Researcher: The target is the transcriptional activator FlhC from Candidatus Gallionella acididurans, possibly just one domain of it.

Its sequence is MANDSQNLQAQSQAAFLLKSGLRIPLVRSLTGMSWRSLRDLWEVWHGSDIQPPGRMPSNAFAYIKAGQSQVALATLVTVYLSLEKEHQTPTDAFVAAWASTRLFQGQETQLDINAAWYAVRDTKAGLMSFCKCKDCKAGYFFDAKETRKKTKCVFCGSLENSLAGATQCN

The starting design, an 81-residue minibinder, is MSKKEAVKELLSILKKAKESDNEEVRESAERIEEALEEGLLTSDPEFLVATQMALYLAAKANVDVDAESVREKVKEAIEEE

The two are predicted to dock like this:
């Protein structure tokens, strides 16, 4: 049962996520707020005519093909998983991870927050393998559907992960 | 290991990355170095991001770094808080 303190936290997180551009269905799933409240908040930051649901990619690799940085997404997921282990809620962990990655992005190089959430979701759902590179130990993505191609580590370029490294992904 | 000692380790790595012939690597290393030196990274998530980016830039710059050792040192610094 939510109380006034929990409702205020959900509203604050929803406002932050909506201002950052996270789409209403995703904010609803993270905060539990009603569609009506979220639409009203969305209009504050983005206007009622600029909500294009269903026309945007809905998985992490689609955003990467559209130009989103794999390095930035993998870094965000790494931080998220560390925070989730620290017993924070998924919403708290995502908000903190997103806020921290913005400190290192230039104004001309903005990461789409929707891509960031799909990277987290797809990793947790097992739709993307998130594995440590054998050479540099950074976590990064393997597309589960691209097993026939050799995969380079996006951080160091190592090919050591192509066949033998796949068994080290969990 | 303290956060101050971990920051010195990251700064050492970033100084070497700034010797790269890749302009984007040098500029990114400088931004992270400045943030660390000015004490702008005060939370554990921000410190983890700085660590990840420093290791990425070192790899791009062909800097020989024991990444696993650095990550362990940063983890210890966070846990001592």
């Amino acid at each position: 049962m939510a109380n006034d303190s929990q409702n205020l936290q959900a509203q604050s997180q929803a406002a932050f996520l909506l201002k950052s551009g996270l789409r209403i269905p995703l904010v609803r799933s993270l905060t539990g707020m009603s569609w009506r409240s979220l639409r009203d908040l969305w209009e504050v930051w983005h206007g009622s005519d600029i909500q294009p649901p269903g026309r945007m990619p809905s998985n992490a690799f689609a955003y990467i093909k559209a130009g989103q940085s794999q390095v930035a997404l993998a870094t965000l997921v790494t931080v998220y998983l560390s925070l989730e282990k620290e017993h924070q809620t998924p919403t708290d962990a995502f908000v903190a991870a997103w806020a921290s990655t913005r400190l290192f992005q230039g104004q001309e190089t903005q990461l789409d927050i929707n891509a960031a959430w799909y990277a987290v979701r797809d990793t947790k759902a097992g739709l993307m393998s998130f594995c440590k590179c054998k050479d540099c130990k950074a976590g990064y993505f393997f597309d589960a559907k691209e097993t026939r191609k050799k995969t380079k580590c996006v951080f160091c370029g190592s090919l050591e992960n192509s066949l033998a490294g796949a068994t080290q992904c969990n | 290991m303290s956060k101050k000692e971990a920051v010195k380790e990251l700064l050492s790595i970033l100084k070497k990355a700034k010797e790269s012939d890749n302009e984007e690597v040098r500029e990114s290393a400088e931004r992270i170095e400045e943030a660390l030196e000015e004490g702008l990274l005060t939370s554990d998530p921000e410190f983890l991001v700085a660590t990840q980016m420093a290791l990425y830039l070192a790899a791009k710059a062909n800097v020989d770094v024991d990444a696993e050792s650095v990550r362990e040192k940063v983890k210890e610094a966070i846990e001592e808080e």

Where does it sit?

Modeller: Binder helix 3 lies across a helical face of the target that includes V71, T75, L83, S100 and F104, and extends to a loop bearing F155. Binder helix 4 meets the target's C136, K137 and A138. All the structures and binding effects we discuss are computed, not measured.

Researcher: Each round changes the reference, meaning the best design so far. What does A59Y do in binder helix 3?

Modeller: Predicted affinity increases, and Y59 is carried forward. Alanine only grazes the target's F155 and C156, whereas tyrosine lies against both and reaches G157. The ring probably covers loop surface that a methyl group leaves open.

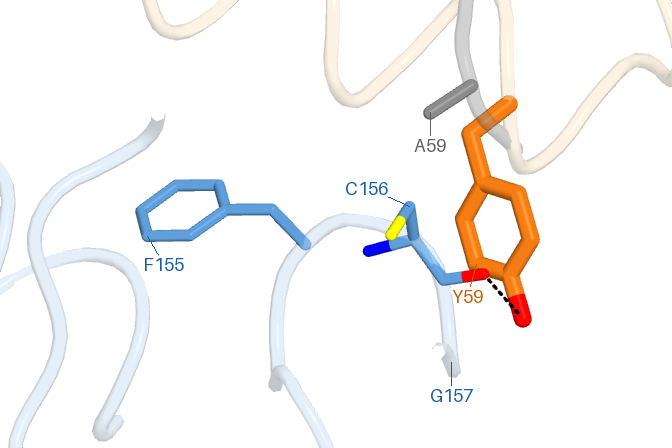
A59Y beside target F155, C156 and G157, with the old side chain gray, the new one orange and target residues blue. Here and below, any dashes link polar atoms that lie close in one sampled model; the description keeps to bonds found in a majority of the models.

Researcher: What about R31W in helix 2 together with R71G in helix 4?

Modeller: The pair comes out far behind in the prediction and is dropped. In the reference, binder R31 hydrogen-bonds to the backbone of target Q105, while binder R71 bonds to the backbone of C136 and rests against K137 and A138. The variant has no reliable placement, and neither change can be blamed individually.

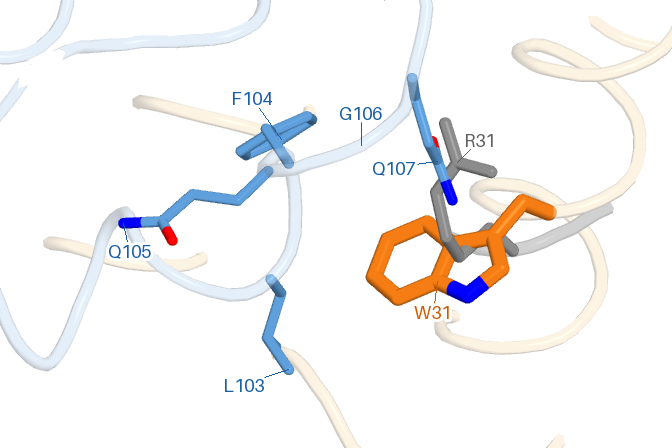
R31W with target residues L103 to Q107.

Researcher: And A50R in helix 3 with R71Q?

Modeller: Computed binding goes down sharply, so neither is kept. Binder A50 sits against target F104, where a long, charged side chain may fit poorly, and glutamine lacks the reach and charge of binder R71. The docking is too uncertain to show new contacts or separate these effects.

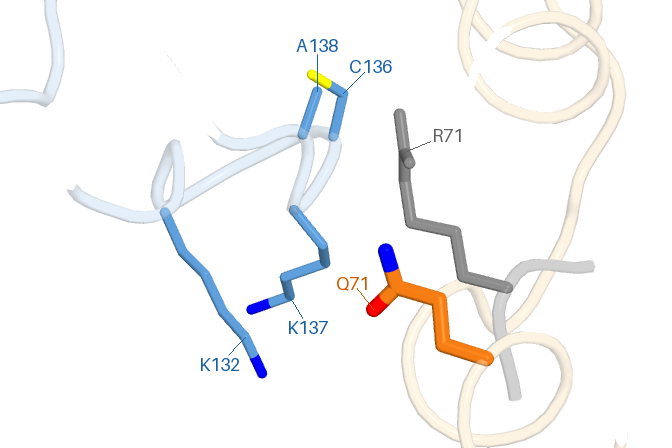
R71Q with target K132, C136, K137 and A138.

Researcher: How does E46Q fare in helix 3?

Modeller: Predicted affinity is essentially unchanged, and the reference keeps E46. Both side chains lie against target S100, which suggests that the negative charge matters little here.

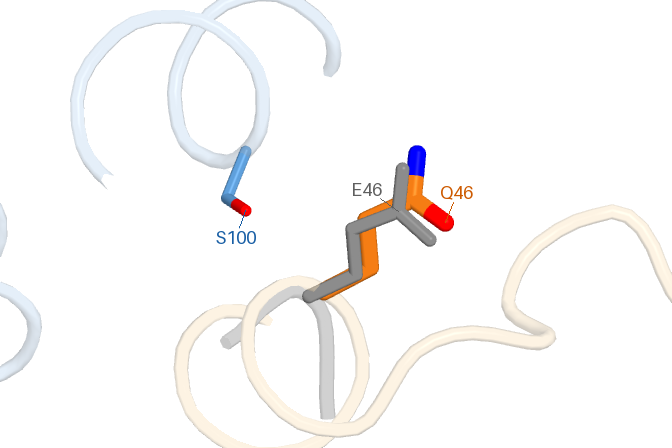
E46Q next to target S100.

Researcher: What happens with R71L alone?

Modeller: It is expected to reduce affinity greatly, and arginine stays. Leucine's side chain cannot donate a hydrogen bond to the target's C136 backbone, and no trustworthy complex emerges. Changing this position is enough for a large predicted loss, though the lost bond need not be the whole cause.

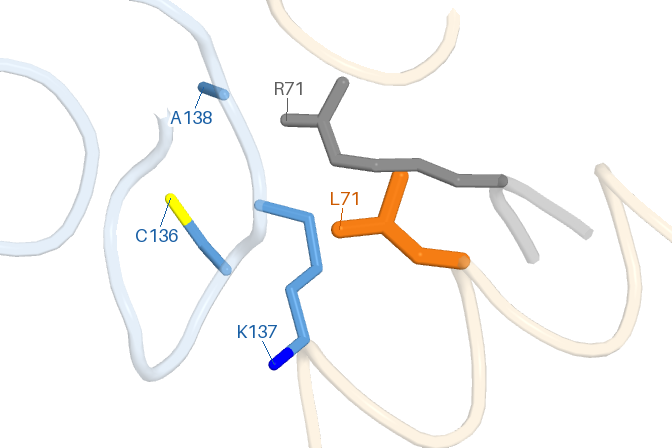
R71L with target C136, K137 and A138.

Researcher: Take M53F and Y56F together, both in helix 3.

Modeller: They come out far ahead in the prediction, and both join the reference. Binder M53 touches target F104, but F53 also meets V71, A72, T75 and T109. Binder F56 keeps tyrosine's contacts with target V71 and F155 while giving up a hydrogen bond to E108, which binder E24 now touches. Fuller packing of this largely nonpolar patch is a plausible explanation, but the credit belongs to the pair.

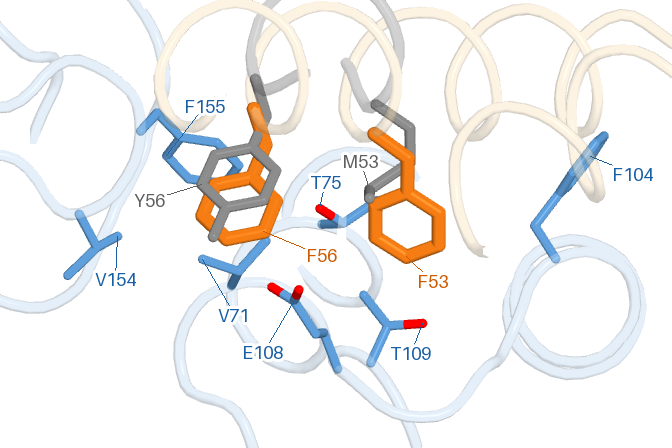
M53F and Y56F among target V71, T75, F104, E108, T109 and F155.

Researcher: Further along that helix, what does K60N give?

Modeller: Predicted affinity is much lower, so K60 remains. The lysine only brushes target E108, asparagine makes no lasting contact, and binder F53 loses target T109. Such small differences hardly explain the drop. Lysine may offer longer-range attraction to E108, or suit the helix better than asparagine.

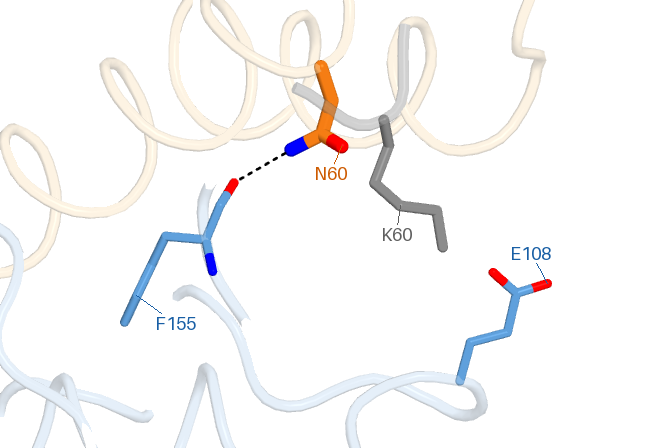
K60N near target E108 and F155.

Researcher: Suppose we return to position 59 with Y59E.

Modeller: Computed binding goes down steeply, and tyrosine is retained. Glutamate still touches the target's F155 and C156 but misses G157, and binder F56 loses its contact with F155. Since tyrosine also beats alanine in the prediction, this loop seems to favor a broad aromatic surface.

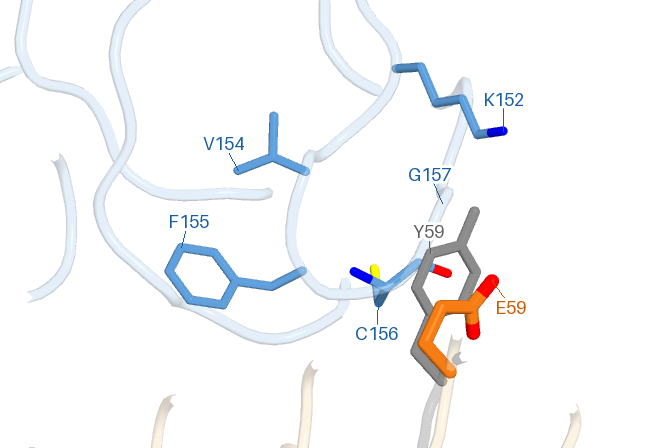
Y59E with target K152 and V154 to G157.

Researcher: What of L41I, in the loop before helix 3?

Modeller: It comes out behind in the prediction and is set aside. Both isomers contact target F104, although binder E24 loses touch with E108. The contacts give no clear reason; branching nearer the backbone may fit this loop less well.

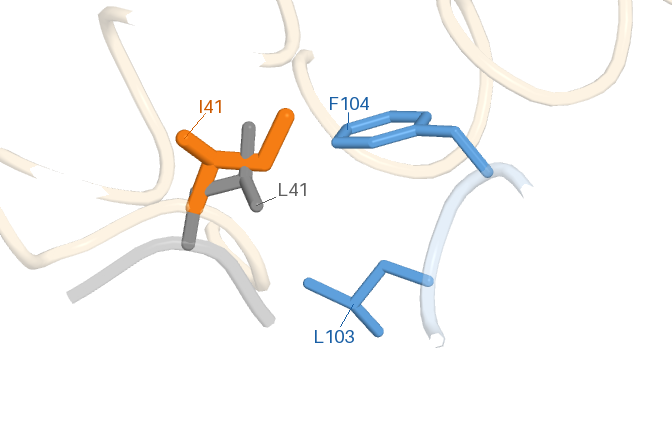
L41I beside target L103 and F104.

Researcher: And P45L, near the start of helix 3?

Modeller: Predicted affinity decreases markedly, so proline stays. Leucine keeps proline's contact with target L83 and adds V79, while binder E24 again loses E108. The extra contact evidently does not compensate, perhaps because proline's rigid ring helps shape the start of the helix.

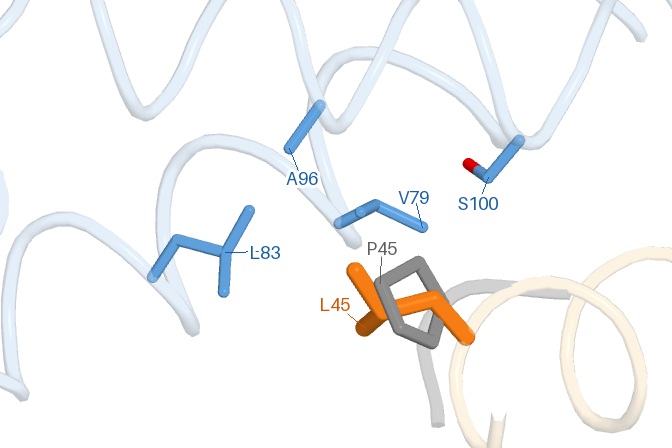
P45L with target V79, L83, A96 and S100.

Researcher: How does R71T compare with the reference?

Modeller: Computed binding goes down a long way, and the change is discarded. Threonine still hydrogen-bonds to the target's C136 backbone, but it leans on C136 and K137 instead of A138. In binder helix 3, E46 and V49 lose target S100, and Q52 loses T75. So the bond alone seems insufficient, and arginine's length may let both binder helices seat at once.

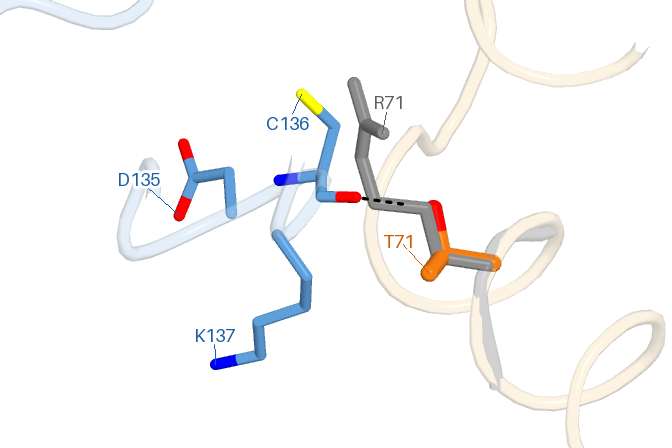
R71T with target D135, C136 and K137, the old binder laid onto the new pose.

Researcher: What about V49P in helix 3 with A67M in helix 4?

Modeller: This combination is expected to reduce affinity substantially and is not adopted. Binder V49 contacts target T75, S100, T101 and F104, whereas proline meets only V79. Binder A67 skims target C136, and methionine finds no steady partner. The binder shifts, with Q52 losing target T75 and F53 losing A72 and T109. Proline may distort the helix here, but its effect cannot be separated from methionine's.

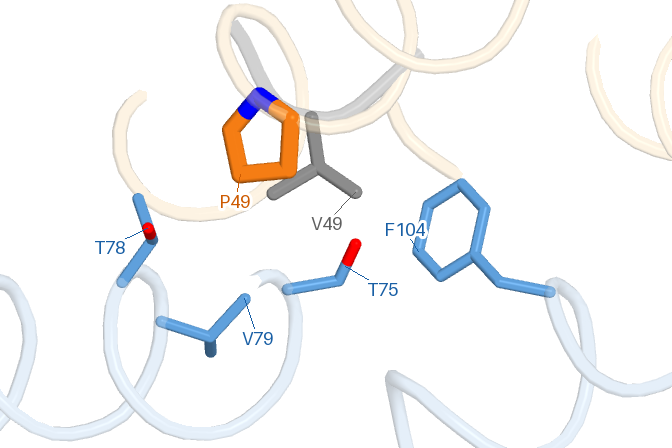
V49P with target T75, T78, V79 and F104, the old binder laid onto the new pose.

Researcher: What does reversing a charge with R71D do?

Modeller: Predicted affinity is far lower, and the reference is unchanged. Aspartate forms a salt bridge with target K132 and touches K137, but arginine's contacts with the C136 backbone and A138 disappear. Binder E46 also loses target S100. As with leucine and threonine, the likely shortcoming is the lack of a long, positively charged hydrogen-bond donor.

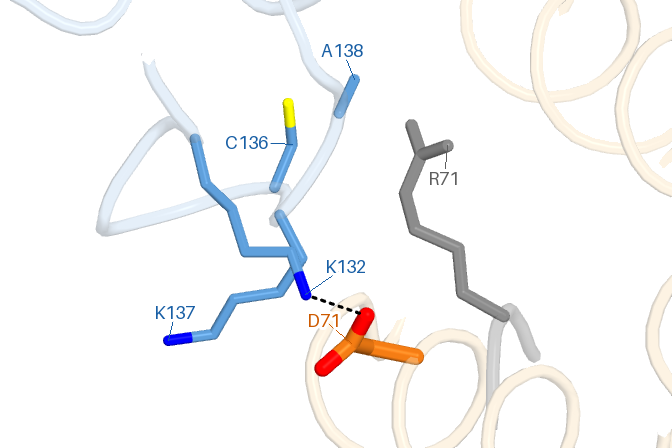
R71D with target K132, C136, K137 and A138.

Researcher: And A67F by itself?

Modeller: Predicted affinity decreases, so alanine is kept. Phenylalanine turns a glancing contact with target C136 into a fuller one, which does not explain the loss. A bulky ring may simply be awkward at this spot.

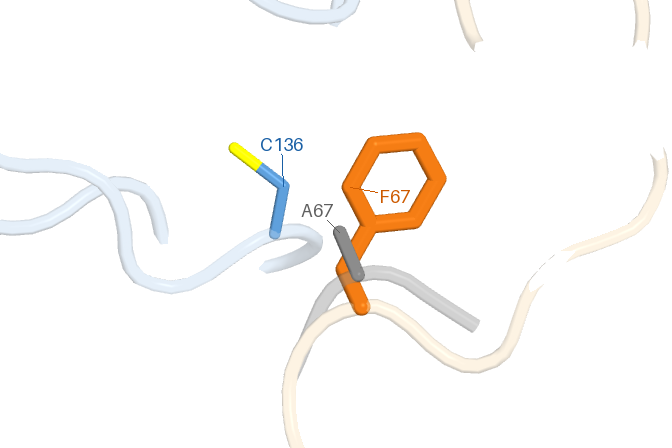
A67F next to target C136.

Researcher: How does V49A turn out?

Modeller: It is expected to enhance affinity, and it enters the reference. Alanine keeps target S100 and F104 but gives up T75 and T101. Binder Q52 loses target F155, while binder R31 gains a hydrogen bond to the F104 backbone. Alanine favors helices, unlike the proline tried here, and its small size may let the binder settle more comfortably.

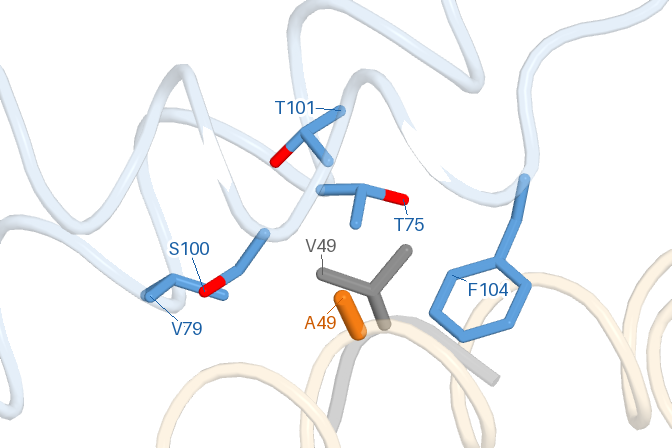
V49A with target T75, V79, S100, T101 and F104.

Researcher: Which design is best overall?

Modeller: The one carrying V49A, M53F, Y56F and A59Y, which comes out far ahead of the start in the prediction and has a confidently modelled interface.

Its sequence is MSKKEAVKELLSILKKAKESDNEEVRESAERIEEALEEGLLTSDPEFLAATQFALFLAYKANVDVDAESVREKVKEAIEEE

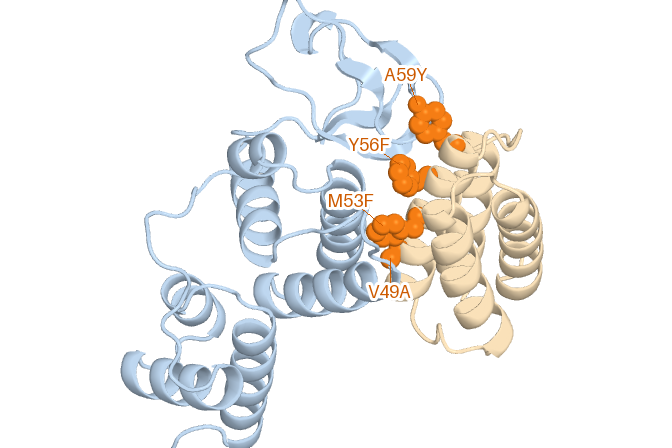
The final complex, with the target pale blue, the binder pale orange and side chains that differ from the start as orange spheres.

Researcher: So what does this target want from a binder?

Modeller: The predictions favor an aromatic stripe along binder helix 3. F53 spans the target patch around V71, T75 and F104, F56 links target V71 and T109 to F155, and Y59 covers F155 to G157, though F53 and F56 are only tested together. Beside that stripe they favor a small alanine at binder position 49, with A50, I32 and L41 also surrounding target F104.

At the edges, the predictions favor keeping binder P45 against target L83, K60 near E108, and R71 reaching the C136 backbone. Binder R31 also bonds to target backbone, at F104 and Q105, but is never changed alone. Binder position 46 accepts glutamate or glutamine.

They argue against shortening binder R71, putting an acid at 59, isoleucine at 41, or bulky side chains at 45 and 67. An added contact does not guarantee higher predicted affinity here, and a smaller side chain can be the better fit.